A binder at this site on a BRCT domain-containing protein from Serratia faced a mixed chemical problem. Hydrophobic side chains, which favor burial, lay beside loops bearing acidic groups and exposed backbone, which need polar partners once water is displaced.

Target sequence: METIYFVYISADKKVAAYAVNNPSHSERYVQGFSPSESGYRAFRKDRFIKSFERFDDAKKHADLIAPTIDASQYIFPEKRHDSLRKYDAPVFDGEFEIYFTGFKKADKDRLIERAKLAGMIVRSEVTVNLHLLCYGYNAGTKKMELARMKGTIVLNEDELLSLIETGEIPDIYS

Starting design, a 65-residue minibinder: MSEEEYFELEEELRRLFERLAEEGRSPIQILAAMLRYVKRKGKEIGTSSLVLIYRKIMREYRRSQ

Computed backbone of the complex, before any changes:
Amino acid sequence: METIYFVYISADKKVAAYAVNNPSHSERYVQGFSPSESGYRAFRKDRFIKSFERFDDAKKHADLIAPTIDASQYIFPEKRHDSLRKYDAPVFDGEFEIYFTGFKKADKDRLIERAKLAGMIVRSEVTVNLHLLCYGYNAGTKKMELARMKGTIVLNEDELLSLIETGEIPDIYS
Amino acid sequence: MSEEEYFELEEELRRLFERLAEEGRSPIQILAAMLRYVKRKGKEIGTSSLVLIYRKIMREYRRSQ
């Protein structure tokens, strides 16, 4: 496992420290699961400020420079598409509904906490608006089949954690 | 929904995805925003269709990385 630590200026022009596990690099981005953000995130390379070997050092540096940073030296997305911003406002973090079945209580409780931290709404039963069903080894196949027929995405534990951590969802649904 | 309406929605969702990804939002935050967008536009697509659009856009986004 490789983790990088760095100071970065975000699109809202705030300076903070970040960590990214097992970073994937592209021409413009560094991305991966960020423990500091409790989730998957992409970071623009042209807004990196400085890399560090430890998160605490990155945090101290970010706090030191944030009051005096000259944001004009960095490239930010245009703000002329206000209609898209209205629809992506963070007010609605909890729209994605998940239900867990076929787990022992301790395992279920741990997964529920992980899902809540990722911003999901956890339901106690299959509802008409349920988006995800996460099943354990004790789950009945008929319940999962019915969920799929209703359009619910059915995931096992590993697939759910992959979605939360990397954003990937299984290719096979039928 | 017509095929034209579907392609227009997909393009709107692609722009939303790209903006949120550039801002560093998590995959769950992006999915939630896409779901919210569809609901506010009054479009009725199933969760499976939304997820397929998301997977297509995410795959394309990663290839551009």

All structures here were predicted, and every verdict on binding rests on a computed assessment of those structures rather than on measurement. At the outset, the binder met the target mainly through its second and third helices. Each mutant was made from the best design so far, called the parent.

L31Y replaced a helix 2 leucine that rested against the target's Phe96. Relative to the parent, it was predicted to weaken the association greatly. The tyrosine hydrogen-bonded to the backbone of target Gly151 and lay against Ile153 and Ile169, but the binder shifted, and its Ile28 left target Ala118 and Met120. The ring was probably too large for the leucine's place.

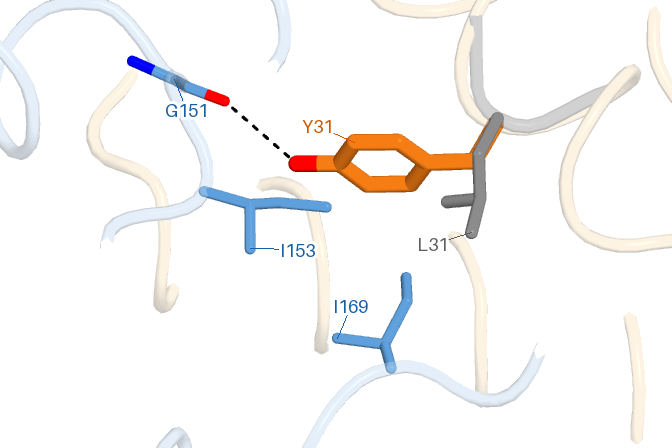
L31Y near target Gly151, Ile153 and Ile169, with the old binder overlaid on the new pose (old side chain gray, new one orange, target residues blue). In every panel, a dashed line is a polar contact in that particular model; the discussion ignores those that don't recur across predictions.

A32W+R36M+Q65S changed the binder's Ala32, which grazed target Phe92 and Glu95; Arg36, which formed a salt bridge with Glu95; and the terminal Gln65, which had no lasting contact. For this mutant, predicted affinity fell sharply. No reliable complex emerged. Crowding by tryptophan or loss of the charge pair could have been responsible.

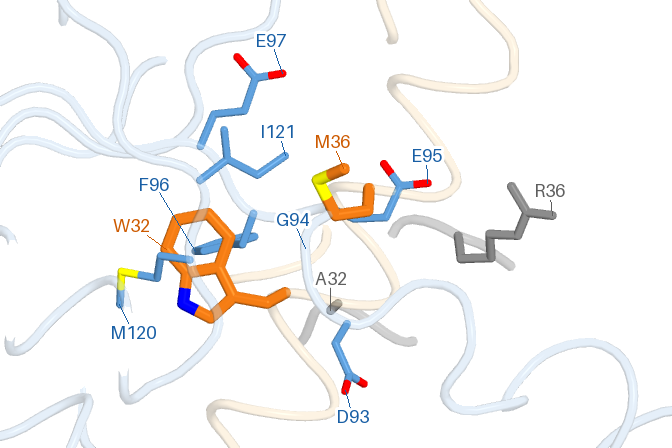
R36M and A32W, overlaid on the earlier pose, near target Gly94, Glu95 and Phe96.

R15E reversed the charge of a helix 1 residue that only brushed the target's Leu84. With this substitution, modelled binding stayed put. The glutamate found no steady partner, and a shift brought binder Leu31 against target Leu163. The arginine had apparently contributed little.

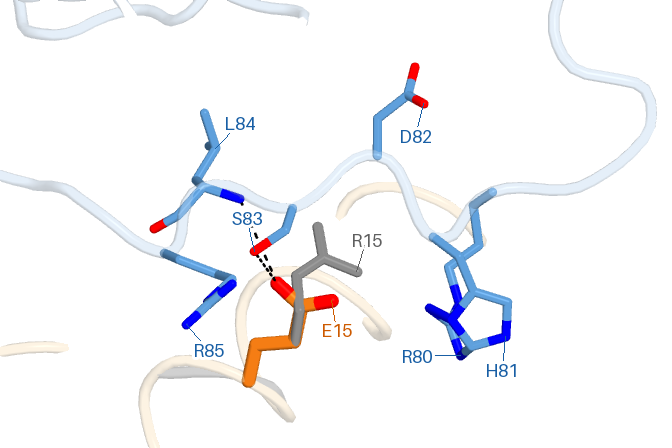
R15E near target Arg80, His81 and Leu84, with the old binder overlaid on the new pose.

V51L+L52K+R55E altered helix 3. The binder's Val51 had contacted target Ile153, Ile169 and Tyr173, and its Leu52 also met Tyr173. Its Arg55 had hydrogen-bonded to the backbone of target Ile169 and Pro170 and paired with Asp171. Together, the substitutions weakened the predicted association. Leu51 kept the isoleucine contacts and Lys52 still reached Tyr173, but Glu55 merely touched Ile169. A carboxylate cannot donate hydrogen bonds to carbonyls and would repel an aspartate, making R55E a plausible but unproven cause.

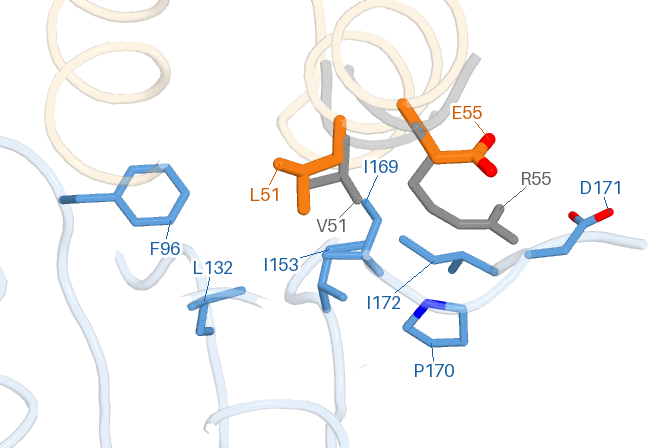
R55E and V51L near target Ile153, Ile169, Pro170 and Asp171.

P27T+K39H+Y54Q replaced the binder's Pro27, which sat against target Gly167; Lys39, which paired with Glu95; and Tyr54, which bonded to the Gly167 backbone and covered Ile169. Computed affinity dropped steeply. The mutant could not be placed with confidence, and with contacts at stake on both helices, the loss could not be assigned to one substitution.

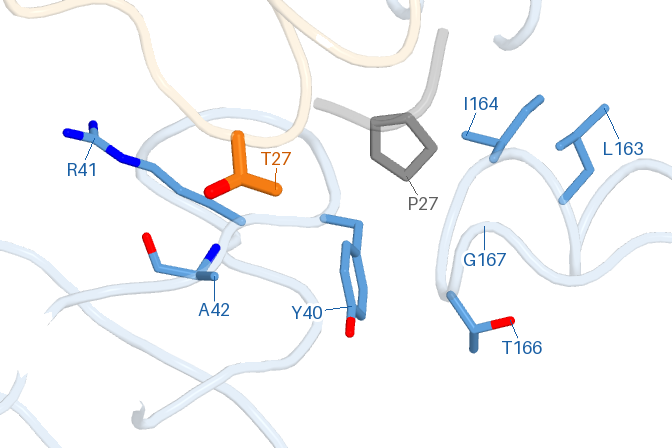
P27T, overlaid on the earlier pose, near target Leu163, Thr166 and Gly167.

R25E+Q29M+R55M changed the binder's Arg25 and Gln29, neither in steady contact, along with Arg55, the partner of target Ile169, Pro170 and Asp171. Predicted binding went far down, and no dependable pose was found. Methionine offers length without charge or hydrogen-bond donors, so suspicion again fell on position 55, although the other substitutions may have contributed.

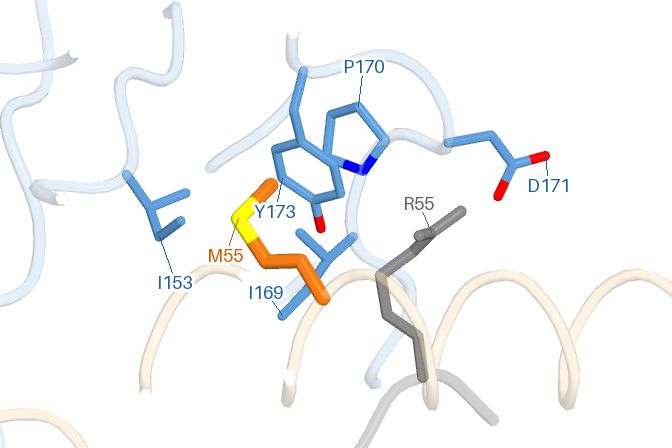
R55M, overlaid on the earlier pose, near target Ile169, Pro170 and Asp171.

R40Q neutralized a helix 2 arginine that made only glancing contact with the target's Tyr87. Relative to the parent, the modelled association was much weaker, with no convincing pose. So light a contact did not explain the size of the loss.

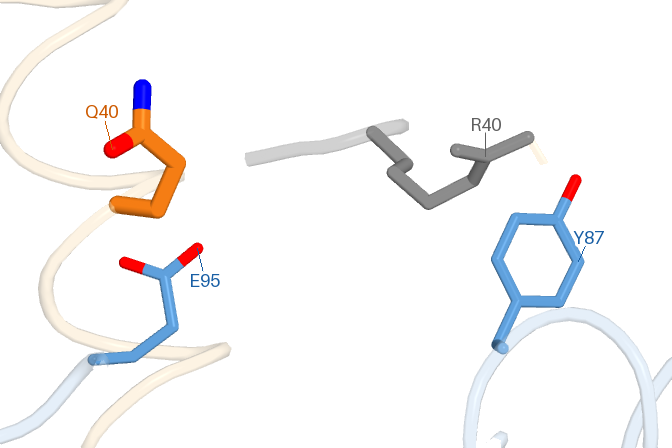
R40Q, overlaid on the earlier pose, near target Tyr87 and Glu95.

A32G removed the binder methyl group that grazed target Phe92 and Glu95. For this mutant, predicted affinity stayed level. The glycine lay lightly against target Glu95 and Phe96, and binder Leu52 lost Tyr173 as the pose moved. Neither the methyl group nor that contact seemed essential.

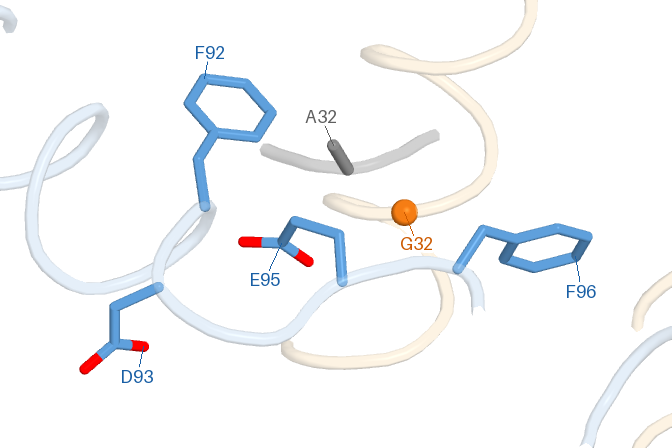
A32G near target Phe92, Asp93, Glu95 and Phe96.

G24I put a branched side chain in the loop between the binder's first two helices, where glycine had no steady target contact. With it, computed binding went down. Isoleucine found no partner either, and the shifted binder lost the salt bridge from Lys39 to target Glu95. The turn may have needed a backbone geometry that glycine adopts more easily.

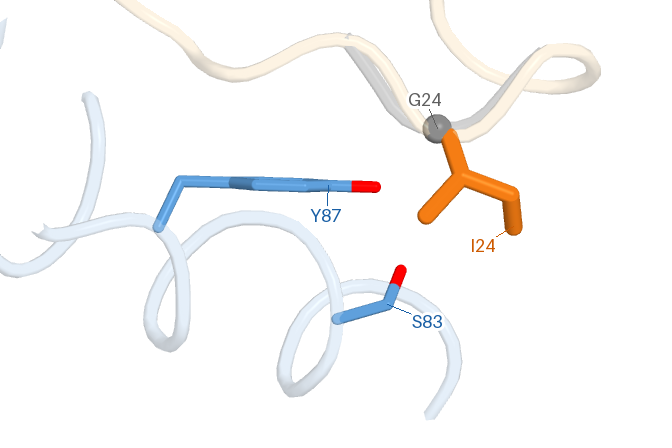
G24I with target Ser83 and Tyr87, the old binder overlaid on the new pose.

K41F+Y54S+Q65L replaced the binder's Lys41, which skimmed target Tyr87; Tyr54, which engaged Gly167 and Ile169; and the unengaged Gln65. The combination was predicted to weaken the association severely, and it gave no credible complex. Tyr54 had the most substantial contacts to lose, and serine could match neither its reach nor its aromatic surface, but its role was not isolated.

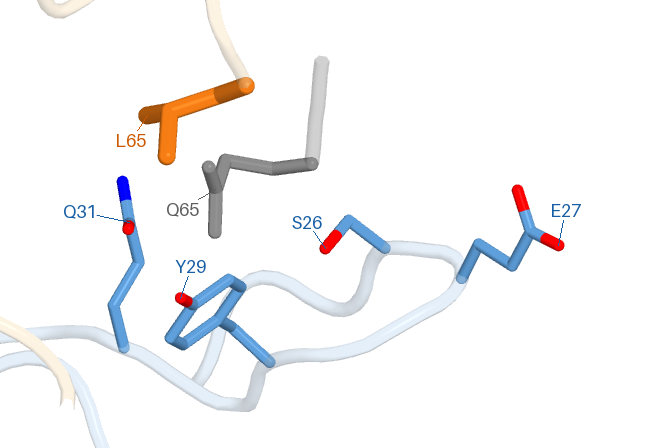
Q65L, overlaid on the earlier pose, with target Ser26, Glu27, Tyr29 and Gln31.

L31W exchanged the binder leucine beside target Phe96 for tryptophan. Predicted affinity fell a long way, and the binder had no well-defined position. Taken with the tyrosine mutant, this suggested that the hydrophobic patch had room for an aliphatic side chain here but not a large ring.

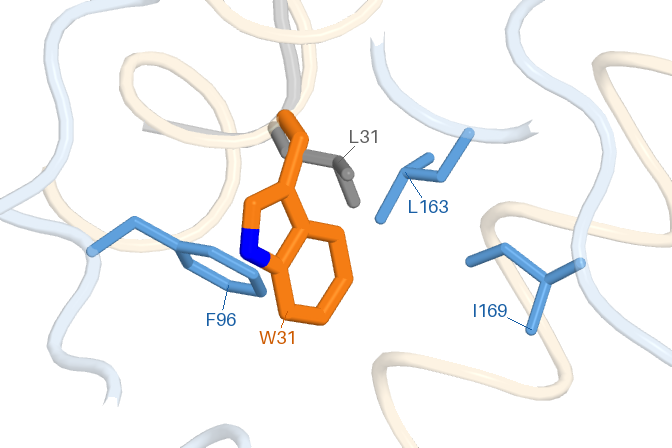
L31W, overlaid on the earlier pose, near target Phe96, Leu163 and Ile169.

E23S+R40Y+L52K changed the binder's Glu23, which had no regular partner; Arg40, at the edge of target Tyr87; and Leu52, against Tyr173. Modelled binding held about steady. None of the new residues kept a contact. The binder shifted and lost its salt bridges to target Glu95, while its Ile28 gained Phe96 and its Leu31 gained Ile153 and Leu163. The added packing may have compensated. Arginine was evidently not obligatory at position 40, which left the R40Q result unexplained.

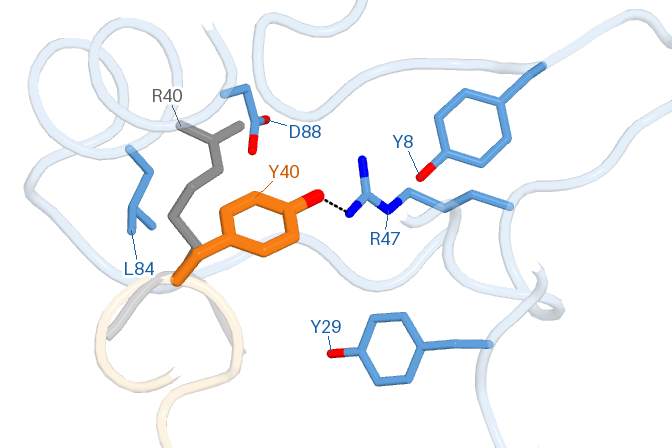
R40Y with target Tyr29, Leu84 and Asp88, the old binder overlaid on the new pose.

G24D+Y61R+R62I replaced the binder's Gly24 and Tyr61, both without steady contacts, and Arg62, which bonded to the backbone of target Thr166 and paired with Glu168. Relative to the parent, the predicted association weakened. Ile62 lay against Glu168 but could form neither polar interaction, while Asp24 and Arg61 stayed unengaged. Either that loss or the removal of the loop glycine could account for the result.

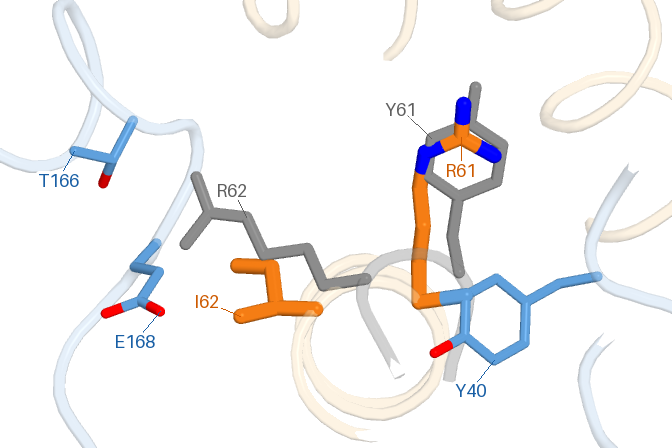
R62I and Y61R with target Tyr40, Thr166 and Glu168, the old binder overlaid on the new pose.

I28A+Q29E+G46K shortened the binder's Ile28, which nestled among target Ala118, Met120 and Leu163, and charged its unengaged Gln29 and Gly46. For this mutant, computed affinity fell. Ala28 moved to target Val91 and Phe92, Glu29 brushed Val91, and Lys46 met Gly151. The binder's Pro27 and Tyr54 no longer packed against target Gly167. Losing the isoleucine's bulk may have let the binder slide, though the new charges could also have mattered.

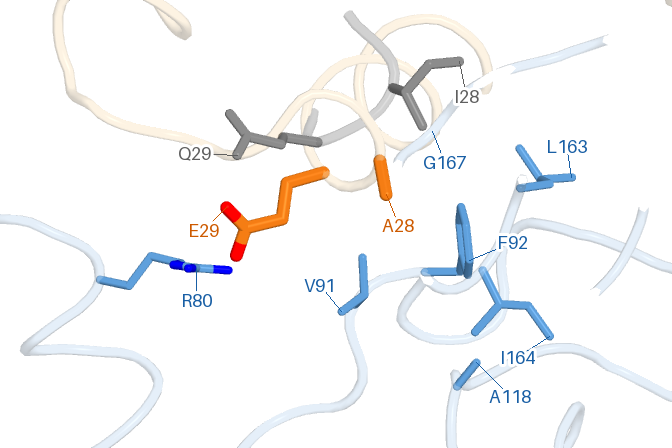
I28A and Q29E near target Val91, Phe92, Ala118 and Leu163.

R15E+E22I+A32G changed the binder's Arg15, which brushed target Leu84; Glu22, which had no steady contact; and Ala32, which grazed Phe92 and Glu95. With these together, predicted binding went up, and the mutant became the parent. Glu15 lightly touched target Ala11, Pro77 and His81, Gly32 stayed by Phe92 and Glu95, and Ile22 had no partner. In the shifted pose, binder Glu4 hydrogen-bonded to target Ser26 and the backbone of Glu27 and Arg28. R15E and A32G had each been neutral alone, so the gain presumably needed E22I or the combination, perhaps by bringing helix 1 onto the target.

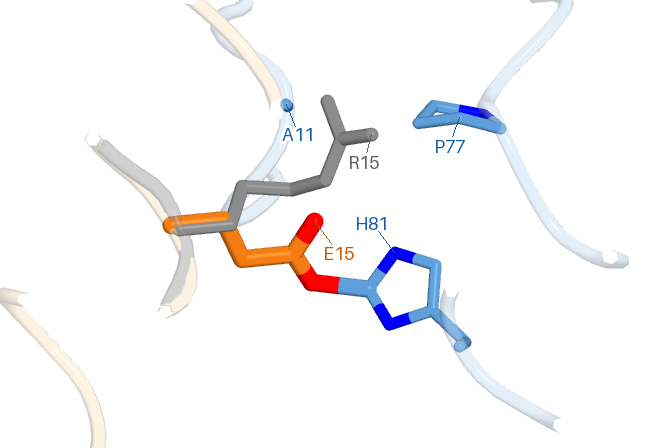
R15E near target Ala11, Pro77 and His81, with the old binder overlaid on the new pose.

I28L, made in this new parent, moved a methyl branch on the side chain lodged among target Ala118, Met120 and Leu163. It greatly weakened the predicted association. Leucine kept Met120 and Leu163 but traded Ala118 for Phe96. Elsewhere, binder Glu12 lost its salt bridge to target Arg80, and binder Ala33 and Thr47 lost target Phe92 and His131, respectively. Side-chain shape seemed to matter here as well as hydrophobicity.

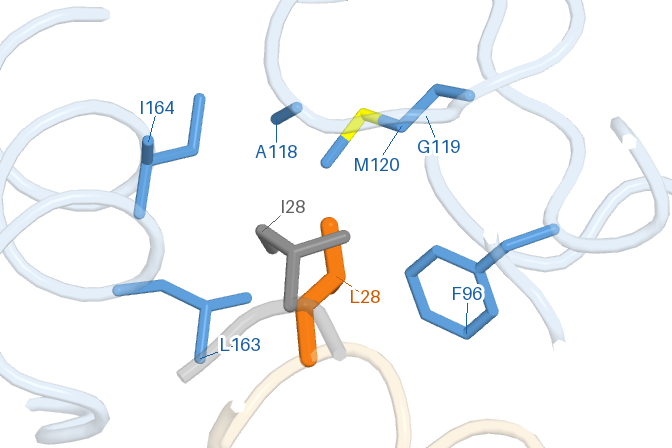
I28L near target Phe96, Ala118, Met120 and Leu163.

R55L replaced the binder arginine that bonded to the backbone of target Ile169 and Pro170 and lay along Asp171. Modelled affinity fell sharply. Leucine touched target Glu168 and Ile169 without hydrogen bonding, and the pose shifted, breaking the distant bonds made by binder Glu4. This single substitution supported what the glutamate and methionine mutants had suggested: the target's loop favored a long, positive hydrogen-bond donor.

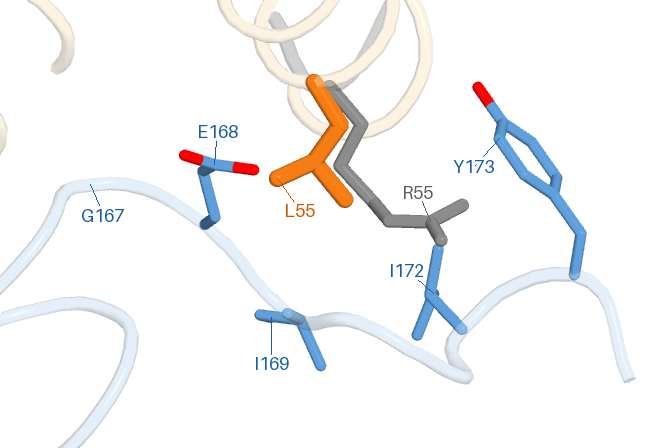
R55L near target Gly167, Glu168 and Ile169, with the old binder overlaid on the new pose.

F7Q+M58N+R63L changed the binder's Phe7, by then resting on target Tyr29, Gln31, Tyr40 and Ala42; Met58, against Gly167; and Arg63, bonded to the Glu37 backbone. Computed binding went far down, leaving no trustworthy pose. The substitutions removed nonpolar surface and a hydrogen-bond donor at once, so their effects could not be separated.

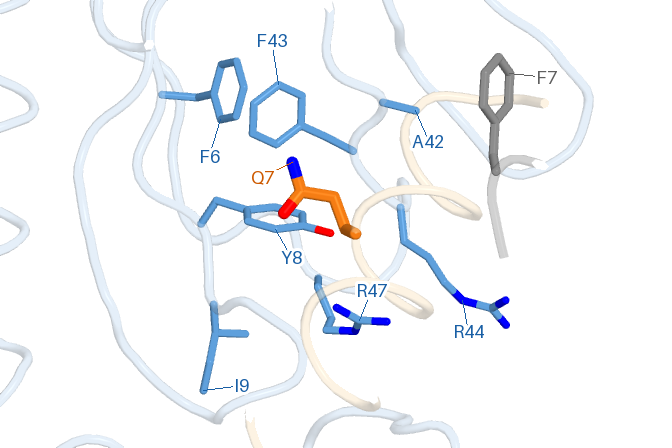
F7Q, overlaid on the earlier pose, near target Tyr8, Ala42 and Phe43.

T47S removed a methyl group from the helix 3 residue that leaned on the target's His131. Relative to the parent, it strengthened the predicted association and was kept. Serine settled against target Gly151, Thr152 and Ile153 and hydrogen-bonded to the Thr152 backbone. As the pose adjusted, binder Arg25 paired with target Asp93, binder Ile28 exchanged Ala118 for Phe96, and binder Leu31 reached Ile153. The smaller side chain probably allowed a closer approach to the target's backbone.

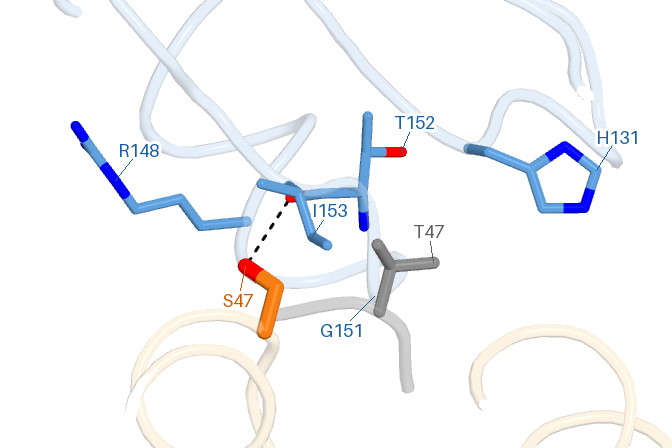
T47S near target His131, Gly151, Thr152 and Ile153.

The best design overall carried R15E+E22I+A32G+T47S. It had a confidently modelled interface and was predicted to bind far better than the starting design.

Final sequence: MSEEEYFELEEELRELFERLAIEGRSPIQILGAMLRYVKRKGKEIGSSSLVLIYRKIMREYRRSQ

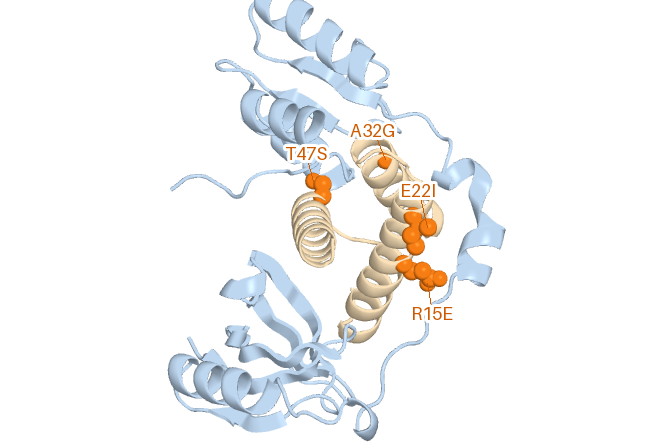
The whole final complex, with the target pale blue, the binder pale orange and side chains that differ from the start as orange spheres.

The predictions favored an aliphatic center, with binder Ile28 and Leu31 fitted against target Phe96, Met120, Ile153 and Leu163, and binder Leu35 and Val51 alongside. Around it, they favored hydrogen-bond donors facing the target's backbone, most clearly Arg55 toward Ile169 and Pro170 and a small Ser47 toward Thr152. The binder's Tyr54 and Arg62 served the same purpose at target Gly167 and Thr166, though neither was changed alone. In the final model, binder Arg25, Arg59 and Arg62 paired with target Asp93, Asp171 and Glu168, respectively, while binder Arg36 bonded to the backbone of the loop from Pro90 to Glu95. Helix 1 widened the interface, with its Glu4 at target Ser26, Phe7 at Tyr29 and Glu12 at Arg80.

On the binder, the predictions argued against large rings at position 31, reshaping or shortening Ile28, acidic or nonpolar residues at 55, glutamine at 40 and replacing Gly24. They also favored keeping the pose in view, since even a conservative substitution could undo contacts well away from it.